# Reshaping a minibinder for ribosomal protein uL5

The target is the bacterial large ribosomal subunit protein uL5.

Target sequence: MARLREKYQKEIVGAMKKEFGYTNDAETPRITKVVLNSGVGKFAKDEKMVELIEKGLTLIAGQKAVRTKAKKSIAGFKSRQGMDIGVKATLRGDRMYHFVDRLISVALPRTRDFHGIDLKNIDQNGNLTLGIKEDIVFPETSHEKAGQIFGFQVTVVTNAGKKEGERLLALFGFPLKKAAK

Starting binder sequence: SSPEDMEILEQILEEFVKGDALFNIFKLKLDVSQEEFLEVVKKVFGDDIKIIRFSEDMFAVHTKKGYVVVAAFDEKNPEGPILYMIIFKLPQ

Here is the predicted structure of the unmutated complex.
Amino acid sequence: MARLREKYQKEIVGAMKKEFGYTNDAETPRITKVVLNSGVGKFAKDEKMVELIEKGLTLIAGQKAVRTKAKKSIAGFKSRQGMDIGVKATLRGDRMYHFVDRLISVALPRTRDFHGIDLKNIDQNGNLTLGIKEDIVFPETSHEKAGQIFGFQVTVVTNAGKKEGERLLALFGFPLKKAAK
Amino acid sequence: SSPEDMEILEQILEEFVKGDALFNIFKLKLDVSQEEFLEVVKKVFGDDIKIIRFSEDMFAVHTKKGYVVVAAFDEKNPEGPILYMIIFKLPQ
């Protein structure tokens, strides 16, 4: 059993019930899934890039990632139904908890001036979105040599509202910023 | 290859280590061979690496510090060599 699944059952459920007044464990919010997603965007016809992202995402997720396909033709673009337009992995169960444990470990050590994750990254449904979208060329390096960067997104999906989701994720160990005031 | 291109690659890797990104994905116009790429990775992350090869032109490098670099090389591109790269860190 994953460490964070045990923590949820033995510690987090009780803390959430006390704080929010739930009457039984089934009412307590939980993390339902984690979605790793990259839209390949303008690189959709660059098979090497798509393969790279697929291999990288598989290593990041700890399970095989899948390509996502266009569901309809997109006006003004050369995208067509069935064209690969992204790479995705959806994690549930123990693999999800193992990934969340790794995600927290990566987020904390990489924050140089640790102020935590901004609370606006948690939406009204208690879902946390992390990742960096970068559309910039590195101007500090030789710009005629630099390429393009694009981001990849991690979404931690819950069945909570915003307030409950913030607390749930804090109890899991996500390093959330405190609200200004 | 050029010393400038190896230096650019080194700076890119070091900036990832210093930053707060979960990962970065690159398509770079750099003339860096697979051997030169590995030299730069070892310089930044240490000599103790494990290579998992996917094809003649694509492999992953796992480092002891938990950084992973997946690289692909298009050396025959008509516009010059291209290095494809994704960098991320796995928990230890």

Every structure and binding change below is a computer prediction, not a measurement.

## 1. What does an acid do in binder strand 3?

H62D is predicted to be tolerated. The histidine only grazes the target's L59, and the aspartate finds no lasting partner, so there is probably little to lose here. The starting design remains the reference, the best design so far against which each mutant is compared.

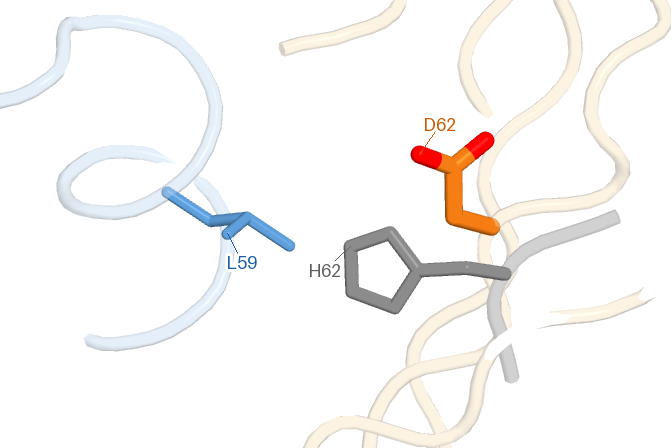
H62D near target L59, with the old side chain gray, the new one orange and target residues blue. In every panel, a dashed line is a polar contact in that particular model; some don't hold up in repeat predictions, and the text doesn't count them.

## 2. How do three larger side chains fare?

D57Y, A71M and F88W together are predicted to bind far worse. In the reference, the binder's loop residue D57 forms a salt bridge with target K48, A71 in strand 4 brushes target L52, and F88 in strand 5 rests against target L59 and I60. The mutant cannot be placed reliably on the target. Tryptophan may crowd that hydrophobic patch, but no single swap can be blamed.

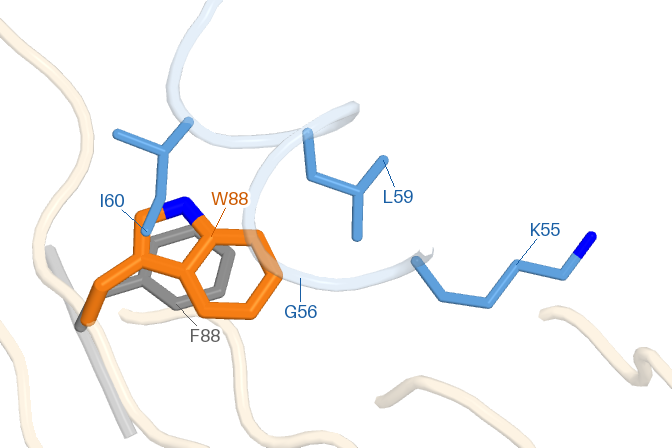
F88W laid onto the reference pose, beside target K55, G56, L59 and I60.

## 3. What if a loop alanine loses its methyl group?

A21G is predicted to boost binding greatly. The alanine hardly reaches target R110, whereas the glycine makes a backbone hydrogen bond to target R102. The binder's D20 also gains a salt bridge to that arginine, and its I12 and L22 now meet target F138 and F152, respectively. Glycine's small size and backbone freedom plausibly let the loop settle closer. This mutant becomes the reference.

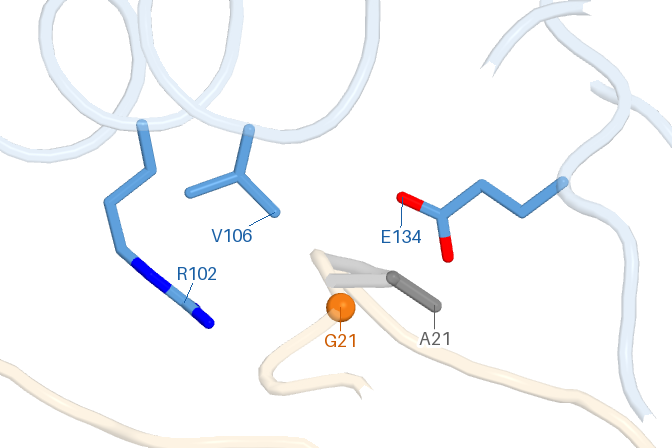
A21G with the old binder laid onto the new pose, near target R102, V106 and E134.

## 4. How do strands 4 and 5 respond to three swaps?

The combination of A71I, Y84L and M85Q is predicted to be severely damaging, and it yields no trustworthy complex. The binder's A71 and M85 only skim target L52, but its Y84 hydrogen-bonds to target D46 and lies against K48 and M49. Leucine has neither the hydroxyl nor the ring, making Y84L a likely but unproven cause.

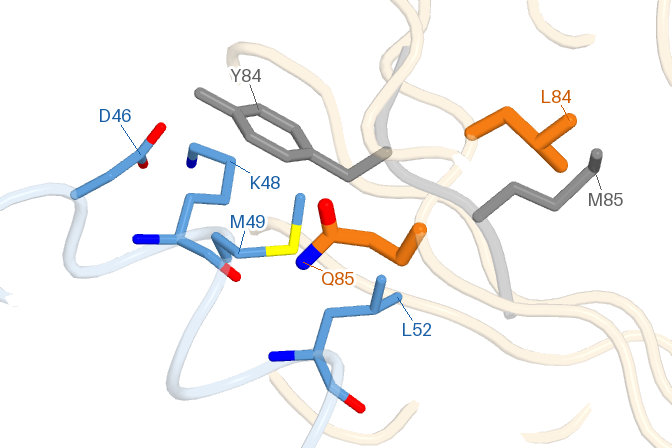
Y84L and M85Q laid onto the reference pose, with target D46, K48, M49 and L52.

## 5. Does a side chain at position 19 matter?

G19T leaves predicted binding about where it was. The glycine, in binder helix 1, makes a backbone hydrogen bond to target R110, while threonine only brushes target V106 and R110. New packing of binder I8 on target K145 and binder Y84 on target L52 may offset the lost bond. The reference keeps its glycine.

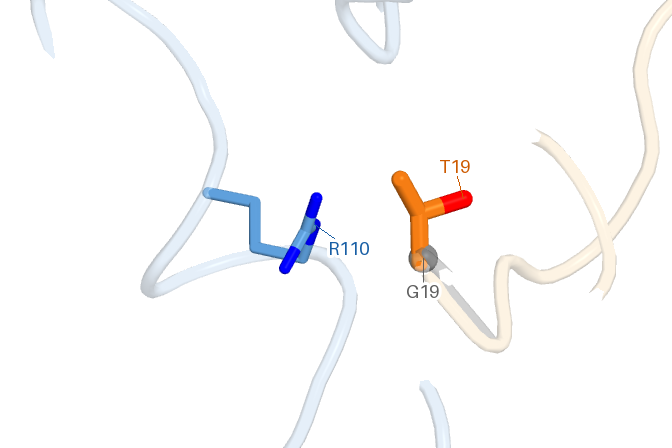
G19T beside target R110.

## 6. What happens when a glycine and two charges are replaced?

G19V, K27Q and D57L come out level with the reference in silico and are not kept. V19 retains the backbone bond to target R110 and adds packing there. In strand 1, Q27 gives up the salt bridge to target D46 and contact with F43, but gains a backbone bond to target G147. L57 loses the salt bridge to target K48. Both bridges seem dispensable, at least with these compensations.

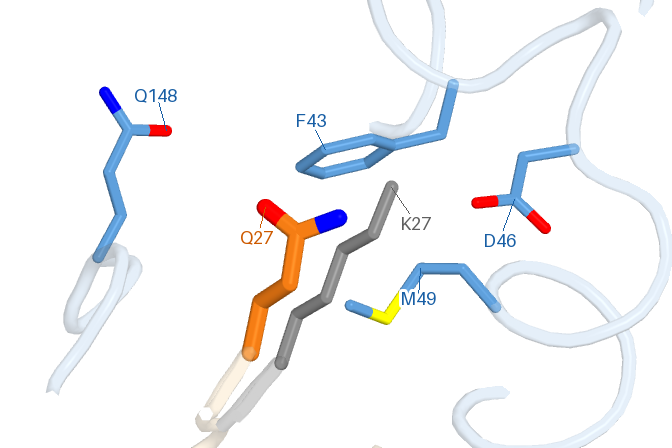
K27Q among target F43, D46, M49 and Q148.

## 7. How does tryptophan compare with aspartate at position 20?

D20W underperforms in silico. The loop aspartate holds target R102 through both a salt bridge and a backbone hydrogen bond. Tryptophan instead lies against target E134, D135 and I136, and binder L22 loses its backbone bond to target E134. The new packing apparently does not repay the loss of the loop's polar anchors.

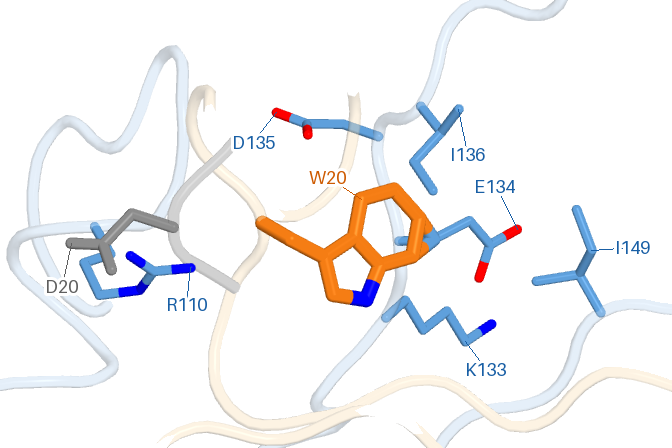
D20W with the old binder laid onto the new pose, near target R110, E134, D135 and I136.

## 8. What comes of changing helix, loop and strand together?

G19T, F23L and I86M are jointly predicted to be advantageous. T19 packs against target R110 in place of glycine's hydrogen bond. In the loop, L23 keeps the phenylalanine's contacts with target I60 and F152, drops target L57 and adds a backbone bond to target E134. In strand 5, M86 reaches target I53 as well as the original L52 and G56.

Flexible aliphatic side chains may fit this hydrophobic surface more snugly. G19T alone makes little difference, which points toward the other swaps or the combination. All three join A21G in the new reference.

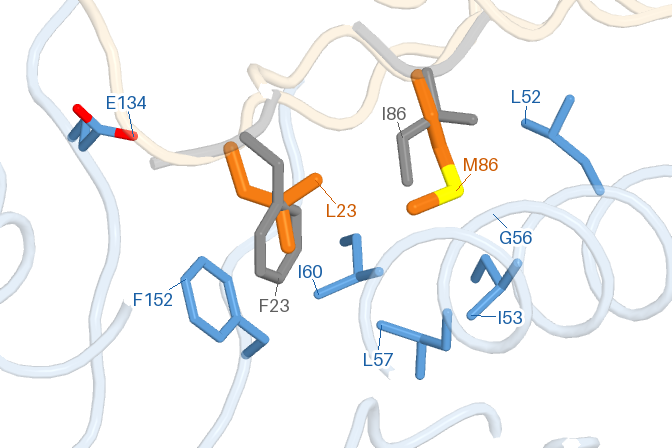
F23L and I86M with target L52, I53, G56, L57, I60, E134 and F152.

## 9. What does a polar residue do at position 8?

With I8N, predicted binding is essentially unchanged. The isoleucine in binder helix 1 touches target S142 and K145, while asparagine touches target P139. Binder K29 loses its backbone bond to target K145, but binder I12 and L28 pick up target P139 and F138, respectively. The trade appears even, and the reference stands.

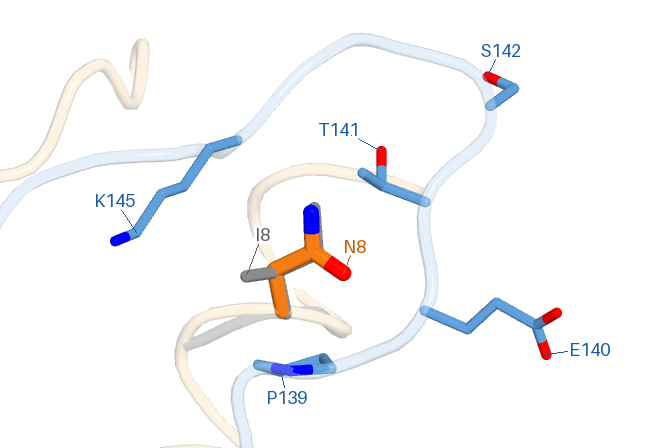
I8N near target P139, S142 and K145.

## 10. What if a conservative swap accompanies two polar ones?

I8L, A71Q and F88R are predicted to diminish binding sharply, leaving no dependable pose to inspect. In the reference, I8 meets target S142 and K145, A71 grazes target L52, and F88 covers target G56, L59 and I60. A charged arginine would suit that last, nonpolar patch poorly. Position 8 accepts asparagine, so suspicion falls more on F88R or A71Q.

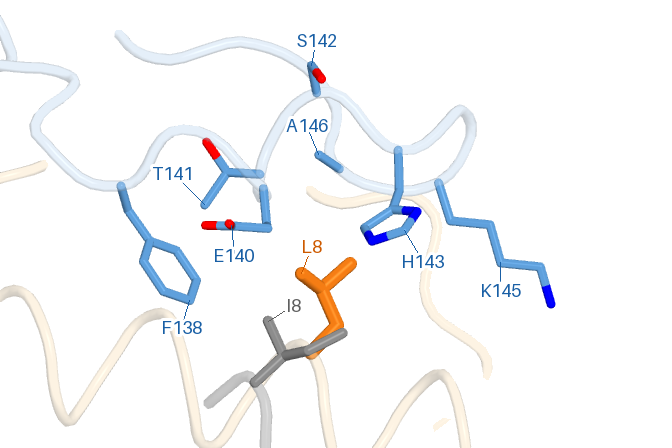
I8L near target F138, S142, K145 and A146.

## 11. How does the sheet take two tryptophans and a threonine?

The mutant carrying F54W, A71W and M86T is predicted to bind much worse. Before the swaps, F54 in strand 2 leans on target K55, A71 scarcely meets target L52, and M86 covers target L52, I53 and G56. The new arrangement is too uncertain to read. Threonine may be too short and polar to replace methionine, or the tryptophans may disturb the binder's own packing.

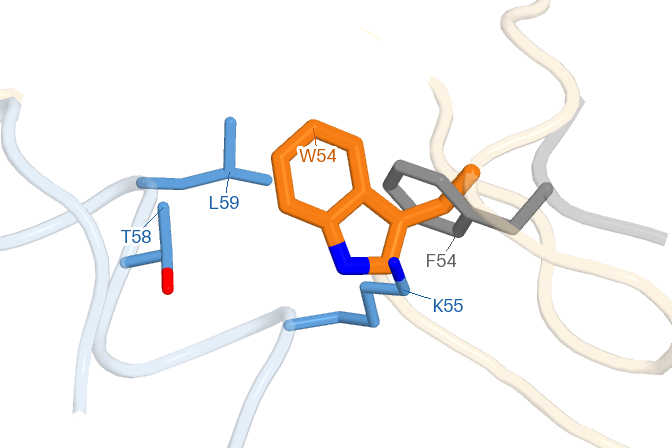
F54W laid onto the reference pose, beside target K55, T58 and L59.

## 12. What if one site gains a ring and another loses one?

T19W, L28V and F54D together underperform in silico. W19 keeps the contact with target R110, adds E134 and I136, and hydrogen-bonds to R110 and E134. In strand 1, V28 adds target K145 to leucine's contact with A146. However, D54 lets go of target K55, binder D57 loses its salt bridge to target K48, and binder N24 and F26 come off target I136. These losses seem to outweigh the gains.

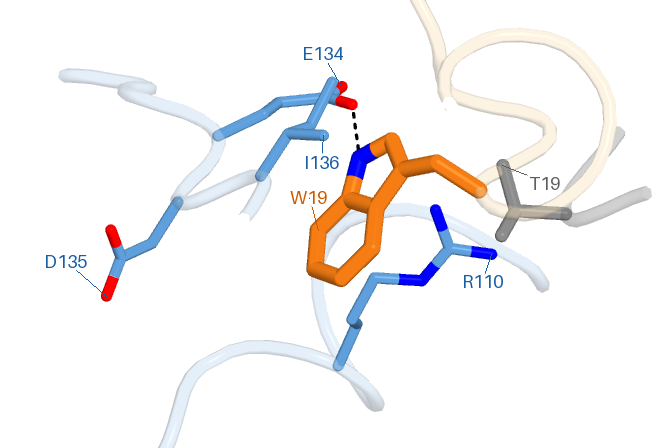
T19W with target R110, E134, D135 and I136.

## 13. What follows from swaps in strands 1 and 5?

I25T, Y84W and K89N are predicted to be damaging as a set. T25 loses isoleucine's packing on target I53, and its backbone bond shifts from target F150 to I149. W84 reaches target F43 and I149 but loses tyrosine's hydrogen bond to D46 and contact with L52. Position 89 leaves target R102 for R110, as does the backbone bond of binder D20. This suggests the binder slips into a less favorable alignment.

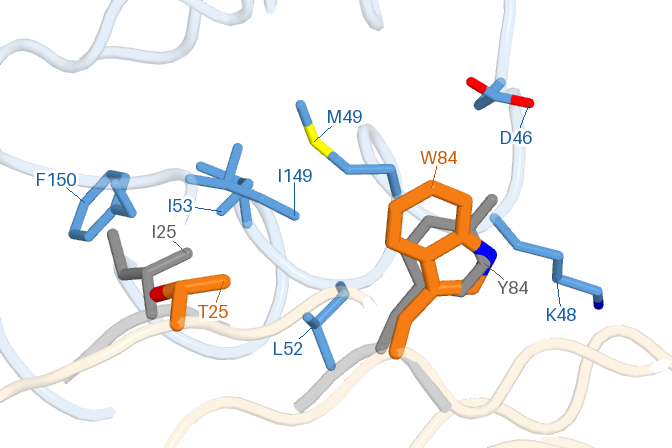
Y84W and I25T near target D46, K48, M49, I53, I149 and F150.

## 14. How much do two acids and a ring contribute?

D20N, F54I and D57S are predicted to be tolerated, with no clear gain, so the reference stays. N20 keeps the backbone bond to target R102 and replaces the salt bridge with a hydrogen bond. S57 makes a similar exchange at target K48, and I54 still rests on target K55. Keeping these partners appears to matter more than charge or aromaticity.

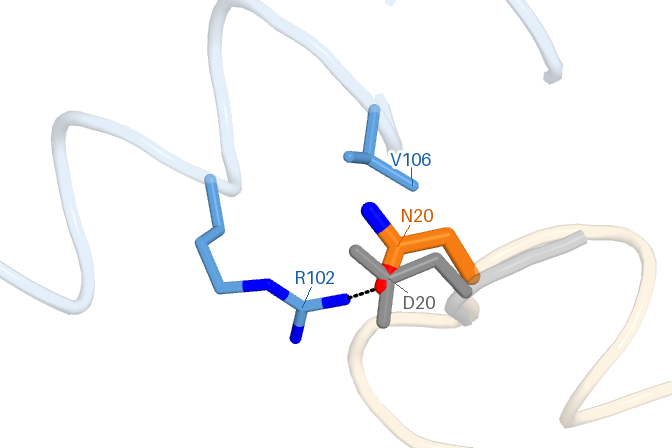
D20N beside target R102 and V106.

## 15. What if an acid moves from the loop to strand 5?

D20A, A71M and K89E are predicted to bind worse. E89 adds a salt bridge to lysine's packing on target R102, but A20 loses both of aspartate's bonds to that arginine. M71, like alanine, hardly meets target L52, and binder D74 loses contact with target K48. A bridge from the strand may be no substitute for anchoring the loop, although A71M could also contribute.

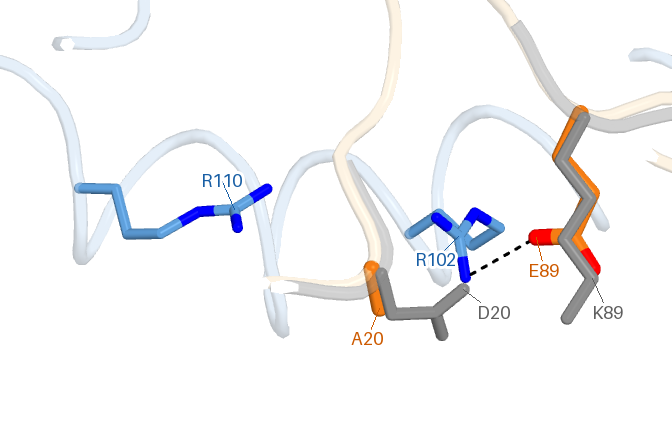
D20A and K89E near target R102 and R110.

## What does uL5 want from a binder?

The best design is mutant 8, which carries G19T, A21G, F23L and I86M. Its interface is modelled with confidence, and it is predicted to bind far better than the start.

Final binder sequence: SSPEDMEILEQILEEFVKTDGLLNIFKLKLDVSQEEFLEVVKKVFGDDIKIIRFSEDMFAVHTKKGYVVVAAFDEKNPEGPILYMMIFKLPQ

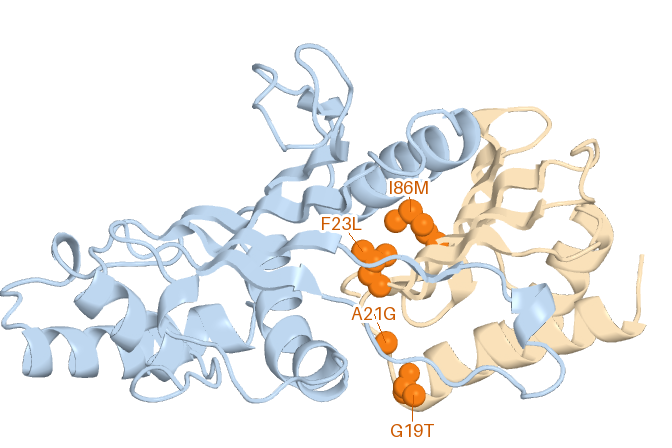
The final complex, with the target pale blue, the binder pale orange and side chains that differ from the start as orange spheres.

The predictions favor a binder loop at positions 20 to 23 whose backbone bonds to target R102 and E134. Glycine at 21 is the clearest single gain. Position 20 does well as aspartate or asparagine, while leucines at 22 and 23 cover nearby hydrophobic residues. Binder I25, K27 and K29 extend the interface through backbone bonds to target F150, Q148 and K145.

Across the binder's sheet, the favored designs place tyrosine at 84 against target D46, with hydrophobic side chains along the target helix from L52 to I60: methionine at 86, phenylalanine at 88, and phenylalanine or isoleucine at 54. Binder positions 8, 19, 57 and 62 are more forgiving.

The predictions argue against tryptophan at binder position 20. More tentatively, since these swaps come only in groups, they disfavor alanine at 20, threonine at 25 or 86, aspartate or tryptophan at 54, enlarging A71, and replacing Y84 or F88.